# Antibody Fv design against a DksA C4-type domain-containing protein

The site on this gammaproteobacterial DksA C4-type domain-containing protein posed a problem of mixed chemistry. Its largely helical surface placed leucines, an isoleucine and a tyrosine among acidic and basic side chains, so a binder had to cover nonpolar patches without burying a charge unpaired. All structures and binding effects described here were inferred by computation, and none was observed experimentally.

Target sequence: MMSQMRENLLDAIGTTYQQLSSAMERGEAVHARSALSKIKLLKEKLVSAREEEKNRYLHASNSEQSCLLCKDEDDHSVVVQAWNSCEGCEVTRFRSMEAAKQALQSGGYVSMSMI

Starting Fv: VH: QVQLQESGPGLVAPSQSLSITCTVSGFSLTSSNVNWVRQPPGKGLEWLGMIYHDGVTYYNSALKSRLSISKDNSKSQVFLKMNSLHTDDTARYYCAREHYGLIAYWGQGTTVTVSS VL: DIVLTQSPASLSASVGETVTITCRASGNIIWQLAWYQQKQGKSPQLLVYYTDLLKDGVPSRFSGSGSGTQYSLKINSLQPDDFGSYYCQHNNKPRTFGGGTKLEIK

Numbering runs sequentially along each chain shown. Binder residues are marked VH or VL, and unmarked residues belong to the target.

In the starting model, CDR-H3 met Glu7, Leu10 and Asp11, while CDR-L1 lay against Tyr17, Leu20, Ser21, Met24 and Leu36. CDR-L2 covered Ile13 and Tyr17 and paired its aspartates with Arg6, Lys43 and Arg50. Each mutant was built on the best design so far, called the baseline, and compared with it.

Mutant 1. VL I30V was predicted to boost binding. VL Ile30, in CDR-L1, had rested against Leu20, Ser21 and Met24, and valine touched the same residues. The swap removed one carbon while keeping a nonpolar, beta-branched side chain suited to a leucine and methionine surface. The shorter residue may have fitted more comfortably, although the unchanged contacts did not explain the gain. VL Val30 entered the baseline.

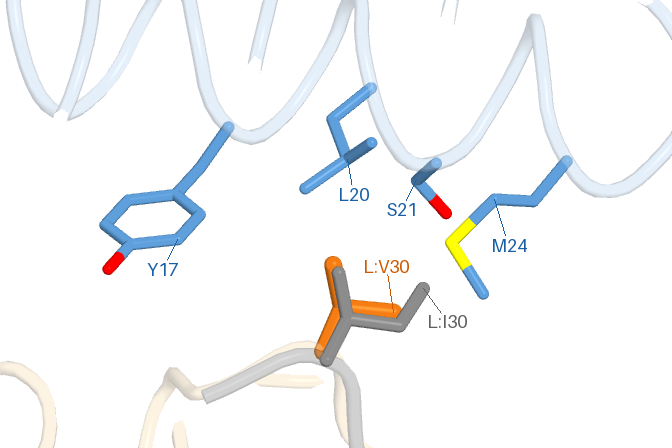
VL I30V beside Tyr17, Leu20, Ser21 and Met24, with the old side chain in gray, the new one in orange and target residues in blue. These views use one predicted model apiece and draw its polar contacts as dashes; some don't hold up in repeat predictions, and the text doesn't count them.

Mutant 2. VL Y49W was predicted to be severely damaging. VL Tyr49, a framework residue just before CDR-L2, had packed against Leu10. With tryptophan there, the complex could not be modelled reliably, leaving no new contacts to examine. An indole is wider than a phenol and may have been too bulky for the space beside Leu10. The tyrosine stayed.

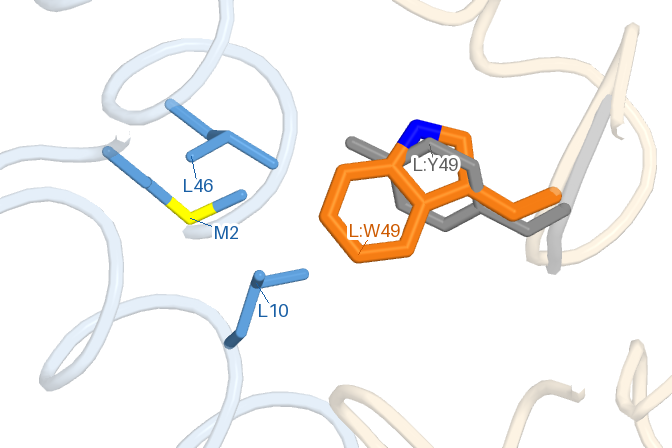
VL Y49W overlaid on the baseline pose, with Met2, Leu10 and Leu46.

Mutant 3. VL V30L + W31Y + L53F was predicted to bind far worse. In the baseline, VL Val30 covered Leu20, Ser21 and Met24, VL Trp31 lay against Tyr17, Leu20 and Leu36, and VL Leu53 in CDR-L2 touched Lys43 and Leu46. No dependable binding arrangement emerged for the mutant. All three replacements could still have made hydrophobic contacts, which suggested that shape mattered here as well as chemical class. The loss could not be assigned to one swap, and none was kept.

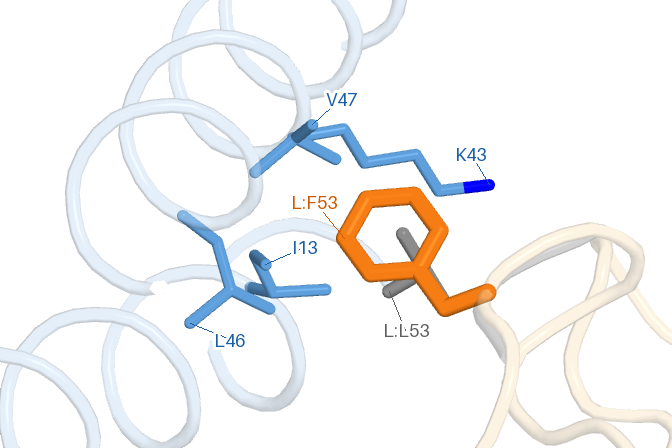
VL L53F placed on the baseline pose, with Ile13, Lys43, Leu46 and Val47.

Mutant 4. For VL Y50H + D52Y + L54F, the predicted effect was strongly negative. These CDR-L2 positions had each held the target differently. VL Tyr50 packed on Ile13 and Tyr17 and made a backbone hydrogen bond to Lys43, VL Asp52 formed a salt bridge with Lys43, and VL Leu54 made a backbone hydrogen bond to Arg50. The mutant's placement was uncertain. A smaller, more polar ring at VL position 50, the missing carboxylate and added aromatic bulk could each have contributed. The baseline stood.

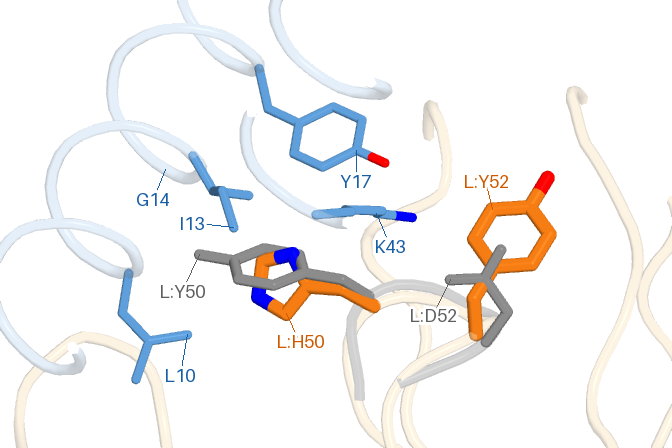
VL Y50H + D52Y superposed on the baseline pose, with Leu10, Ile13, Gly14, Tyr17 and Lys43.

Mutant 5. VH G101R was expected to help. VH Gly101, in CDR-H3, had made no lasting contact with the target, whereas arginine reached across and packed on Gly14. Elsewhere, VL Gln32 gained a hydrogen bond to Ser21. A glycine in a helix leaves an exposed stretch of backbone, and the long arginine side chain plausibly helped by filling the space above it. The swap was carried forward.

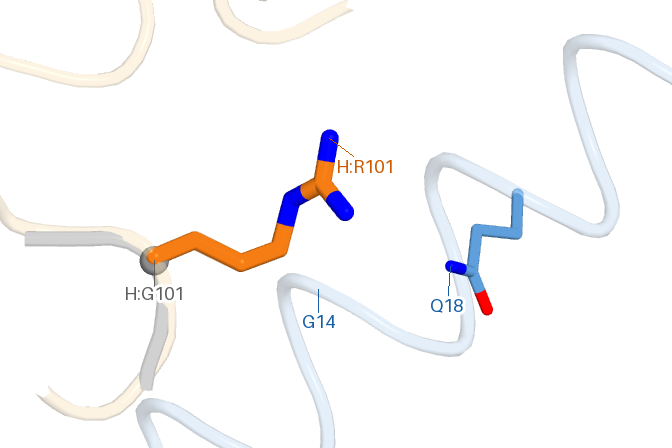
VH G101R with Gly14 and Gln18.

Mutant 6. VL Q32L was predicted to diminish binding sharply. VL Gln32, in CDR-L1, had both packed on Tyr17 and hydrogen bonded to Ser21. Leucine kept the packing but could not make the bond, and a contact gained between VL Leu53 and Leu46 did not compensate. A polar amide probably suited the surroundings of Ser21 better than a branched hydrocarbon. Earlier baselines had managed without that hydrogen bond, however, so its loss was an incomplete explanation. Glutamine was retained.

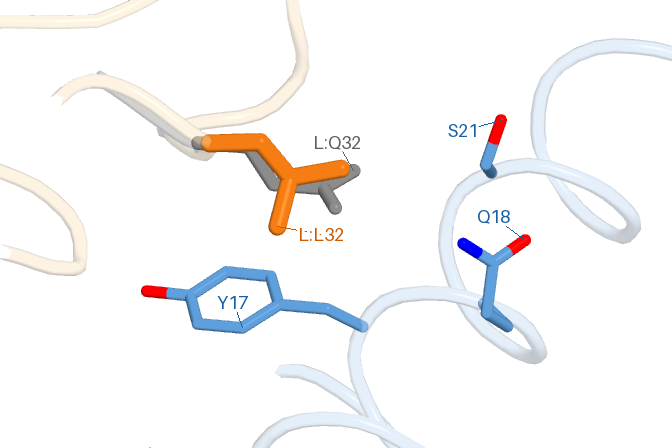
VL Q32L with Tyr17, Gln18 and Ser21.

Mutant 7. VH Y100K + VL Y50D + VL L53V was expected to hurt badly. VH Tyr100 had packed along Glu7, Leu10 and Asp11, VL Tyr50 had covered Ile13 and Tyr17, and VL Leu53 had leaned on Lys43. The model gave no trustworthy position for the mutant on the target. Lysine near acidic residues and aspartate near Lys43 looked complementary in charge, but both replaced rings that covered nonpolar surface. That lost coverage was a possible cause, inseparable from the shortening at VL position 53. All three swaps were dropped.

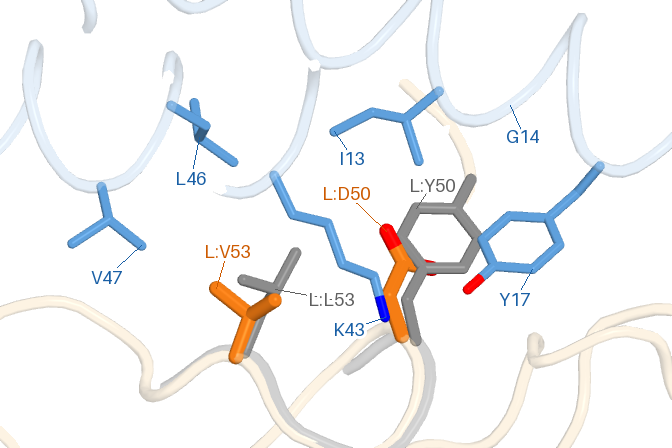
VL Y50D + L53V laid onto the baseline pose, with Ile13, Gly14, Tyr17, Lys43, Leu46 and Val47.

Mutant 8. VL N28H + L54I + D56G was predicted to bind much worse. In CDR-L1, VL His28 packed on Met24, which the asparagine had only grazed. In CDR-L2, VL Ile54 merely brushed Arg50, without the backbone hydrogen bond of the leucine. VL Gly56 gave up the aspartate's salt bridges to Arg6 and Arg50 and made only faint contact with Arg50, Ser113 and Met114. VL Leu53 picked up Leu46, while VL Gln32 lost its bond to Ser21. Leaving the arginines without their acidic partner seemed the likeliest cost, though no swap was isolated. The baseline was unchanged.

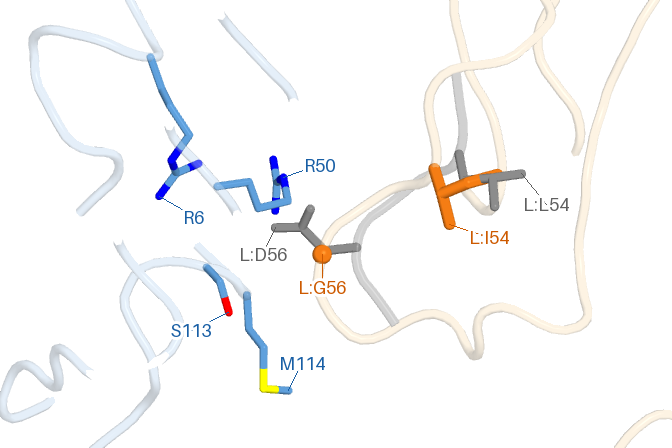
VL D56G + L54I with Arg6, Arg50, Ser113 and Met114.

Mutant 9. The predicted effect of VH S32Y was large and negative. VH Ser32, in CDR-H1, had no persistent contact with the target, and the tyrosine mutant could not be placed with confidence, so contacts offered no explanation. The large ring may have crowded neighbouring binder residues in this baseline. Serine was kept.

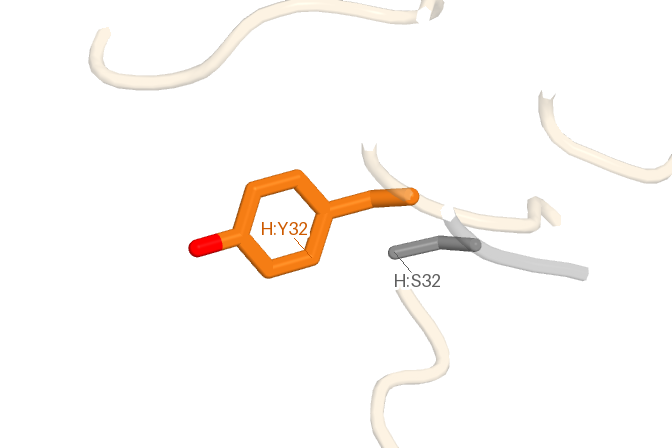
VH S32Y, with no target residue near enough to be drawn.

Mutant 10. VL Y49M + L54W + D56E was predicted to be highly damaging. The original residues had supplied packing on Leu10, the backbone hydrogen bond to Arg50, and the salt bridges to Arg6 and Arg50, respectively. No credible complex was obtained after the swaps. Glutamate preserved the negative charge but lengthened its reach, methionine replaced a flat ring with a flexible chain, and tryptophan added considerable bulk. Any of these might have disturbed the fit, and none was adopted.

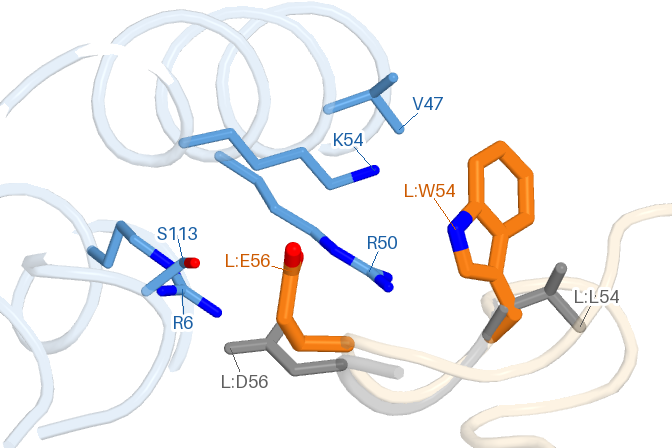
VL D56E + L54W overlaid on the baseline pose, with Arg6, Val47, Arg50, Lys54 and Ser113.

Mutant 11. VH N33S was predicted to be tolerated, with essentially no change in binding. Neither asparagine nor serine at this CDR-H1 position made steady contact with the target. Exchanging one small polar residue for another away from the interface presumably altered little. With no clear gain, the baseline kept VH Asn33.

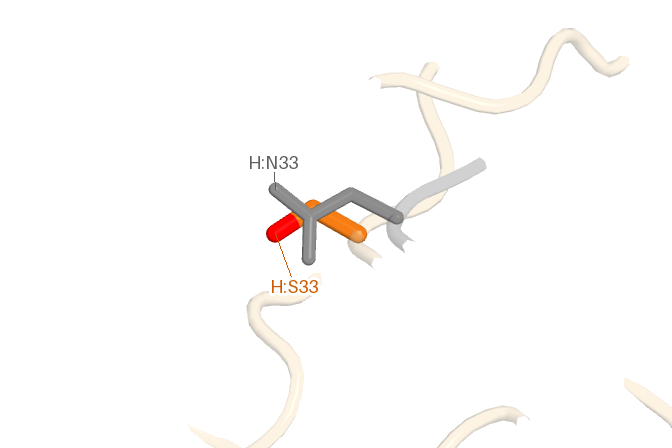
VH N33S, with no target residue within drawing range.

Mutant 12. VL Y50R was expected to hurt binding greatly. The tyrosine's packing on Ile13 and Tyr17 and its backbone hydrogen bond to Lys43 gave way to a complex too uncertain to interpret. Arginine would have brought a positive charge to a nonpolar patch bordered by a lysine. This single swap supported the inference that the position needed a large, uncharged ring, consistent with the mutants that carried histidine or aspartate there. VL Tyr50 remained.

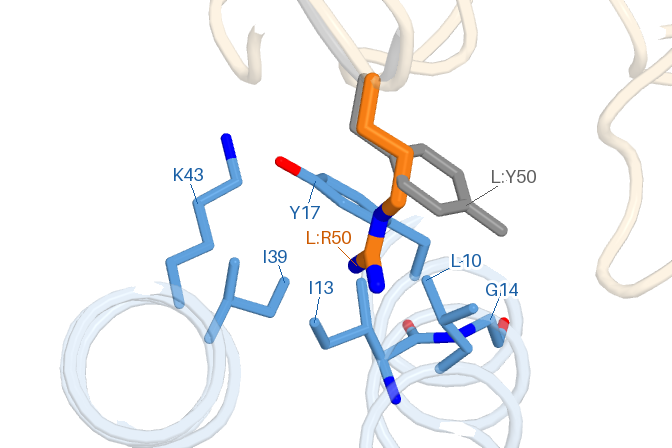
VL Y50R placed on the baseline pose, with Leu10, Ile13, Gly14, Tyr17, Ile39 and Lys43.

Mutant 13. VH Y100F + VH L102V + VL L54S was predicted to diminish binding substantially. VH Tyr100 had lain along Glu7, Leu10 and Asp11, VH Leu102 had also packed on Leu10, and VL Leu54 had bonded to Arg50 through the backbone. The mutant yielded no reliable pose. Valine may have fallen short of Leu10, or serine may have changed how CDR-L2 presented its backbone. The removal of the tyrosine hydroxyl could not be judged separately. The set was discarded.

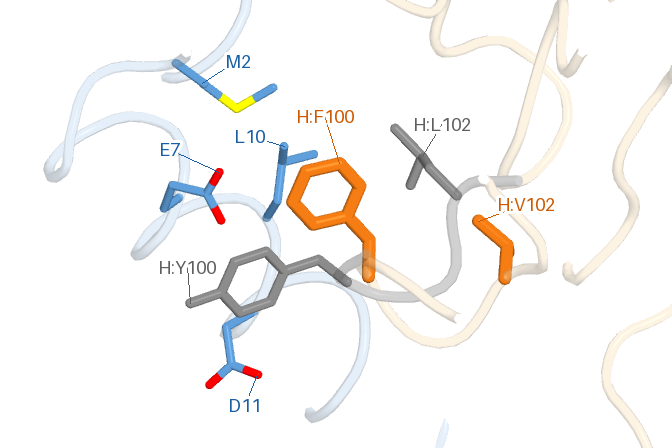
VH Y100F + L102V with Met2, Glu7, Leu10 and Asp11.

Mutant 14. VL D52P had a severely negative predicted effect. VL Asp52 had formed a salt bridge with Lys43, and with proline the binding geometry was unresolved. Proline removes the charge, lacks a backbone amide hydrogen and restricts the loop's conformation. The result therefore fitted a need for the ion pair, for the original CDR-L2 shape, or for both. Aspartate stayed in place.

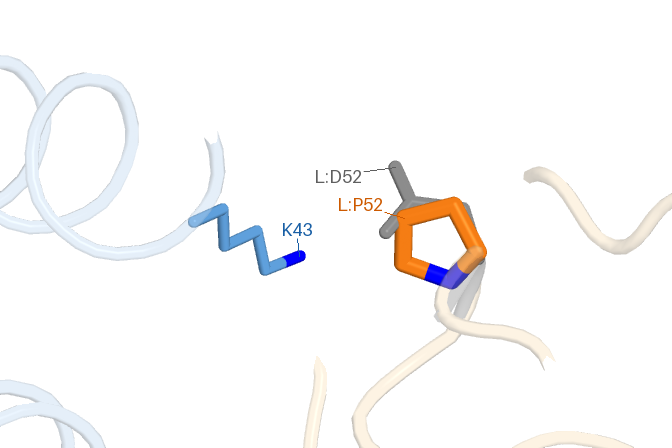
VL D52P superposed on the baseline pose, with Lys43.

Mutant 15. VH H99Q + VH Y100V + VL N91V was predicted to be advantageous. VH His99 had begun with a hydrogen bond to Glu7 but only skimmed it in this baseline. Glutamine made that bond and also packed on Met2. VH Val100 kept the tyrosine's contacts with Glu7, Leu10 and Asp11, while VL position 91, in CDR-L3, had no steady target contact before or after. VH Arg101 gained a salt bridge with Asp11 and hydrogen bonds to the Asp11 backbone and Thr15, although VL Gln32 lost its bond to Ser21. A more compact CDR-H3 may have settled closer to the helix, but no single swap could be credited. All three joined the baseline.

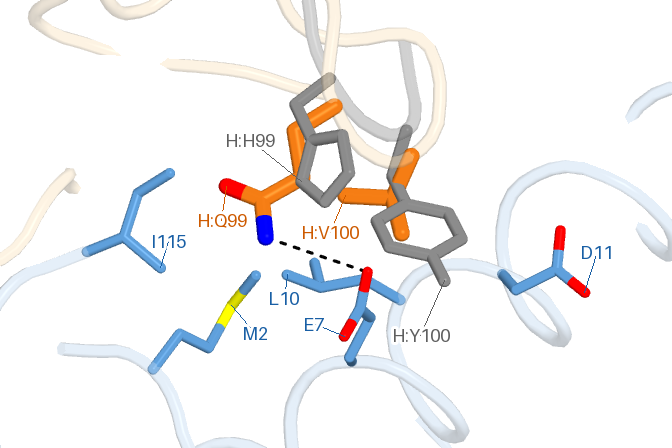
VH Y100V + H99Q with Met2, Glu7, Leu10, Asp11 and Ile115.

Mutant 16. VH S32Y, made on the updated baseline, was predicted to bind about equally well. Serine had been out of steady contact, and tyrosine just reached Glu7. VL Gln32 regained its bond to Ser21 and VL Tyr50 added packing on Leu10, but VH Arg101 lost a hydrogen bond to Gln18 and VL Asp56 lost contact with Met114 and Ile115. The contrast with mutant 9 suggested that the swap's effect depended on its background, perhaps because the smaller VH Val100 left room for the ring. It was not carried forward.

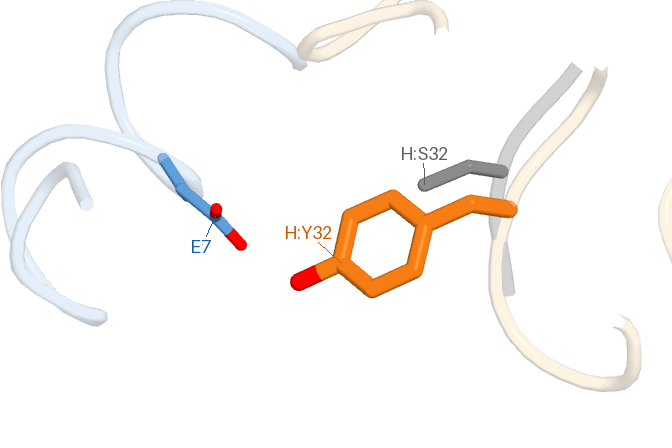
VH S32Y with Glu7.

The best design overall was mutant 15, which differed from the start by VH H99Q + Y100V + G101R and VL I30V + N91V. It was predicted to bind far better than the starting Fv, with moderate confidence in the modelled interface.

Final Fv: VH: QVQLQESGPGLVAPSQSLSITCTVSGFSLTSSNVNWVRQPPGKGLEWLGMIYHDGVTYYNSALKSRLSISKDNSKSQVFLKMNSLHTDDTARYYCAREQVRLIAYWGQGTTVTVSS VL: DIVLTQSPASLSASVGETVTITCRASGNIVWQLAWYQQKQGKSPQLLVYYTDLLKDGVPSRFSGSGSGTQYSLKINSLQPDDFGSYYCQHVNKPRTFGGGTKLEIK

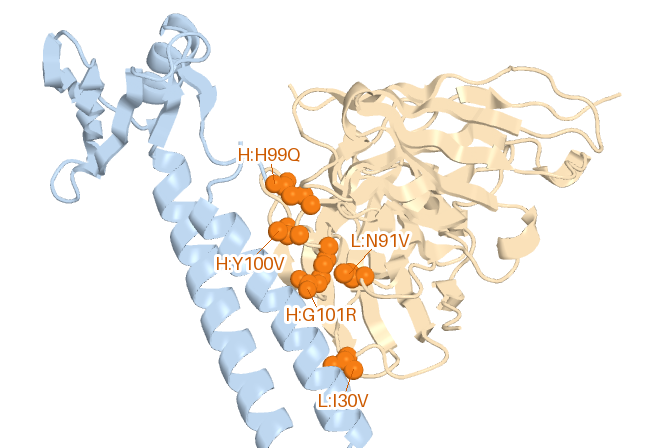
The whole final complex, with the target in pale blue, the binder in pale orange and side chains that differ from the start as orange spheres.

In CDR-H3, the predictions favored a hydrogen-bonding amide at VH position 99 for Glu7 and a long, basic side chain at VH position 101, lying over Gly14 and reaching Asp11, Thr15 and Gln18. Leu10 was covered by VH Val100, VH Leu102 and VL Tyr49, so an aromatic ring at VH position 100 was dispensable in that combination. The nonpolar stretch from Ile13 to Met24 was best served by compact VL Val30 and the rings of VL Trp31 and VL Tyr50, with polar VL Gln32 beside them. The basic residues were matched by VL Asp52 at Lys43 and VL Asp56 at Arg6 and Arg50, supported by packing from VL Leu53 and the backbone of VL Leu54.

The predictions argued against tryptophan at VL position 49, leucine at VL position 32, arginine at VL position 50 and proline at VL position 52. Every mutant that altered CDR-L2 was predicted to bind far worse, though most carried several swaps. The results thus favored preserving that loop's shape and acidic residues while seeking additional contacts through CDR-H3.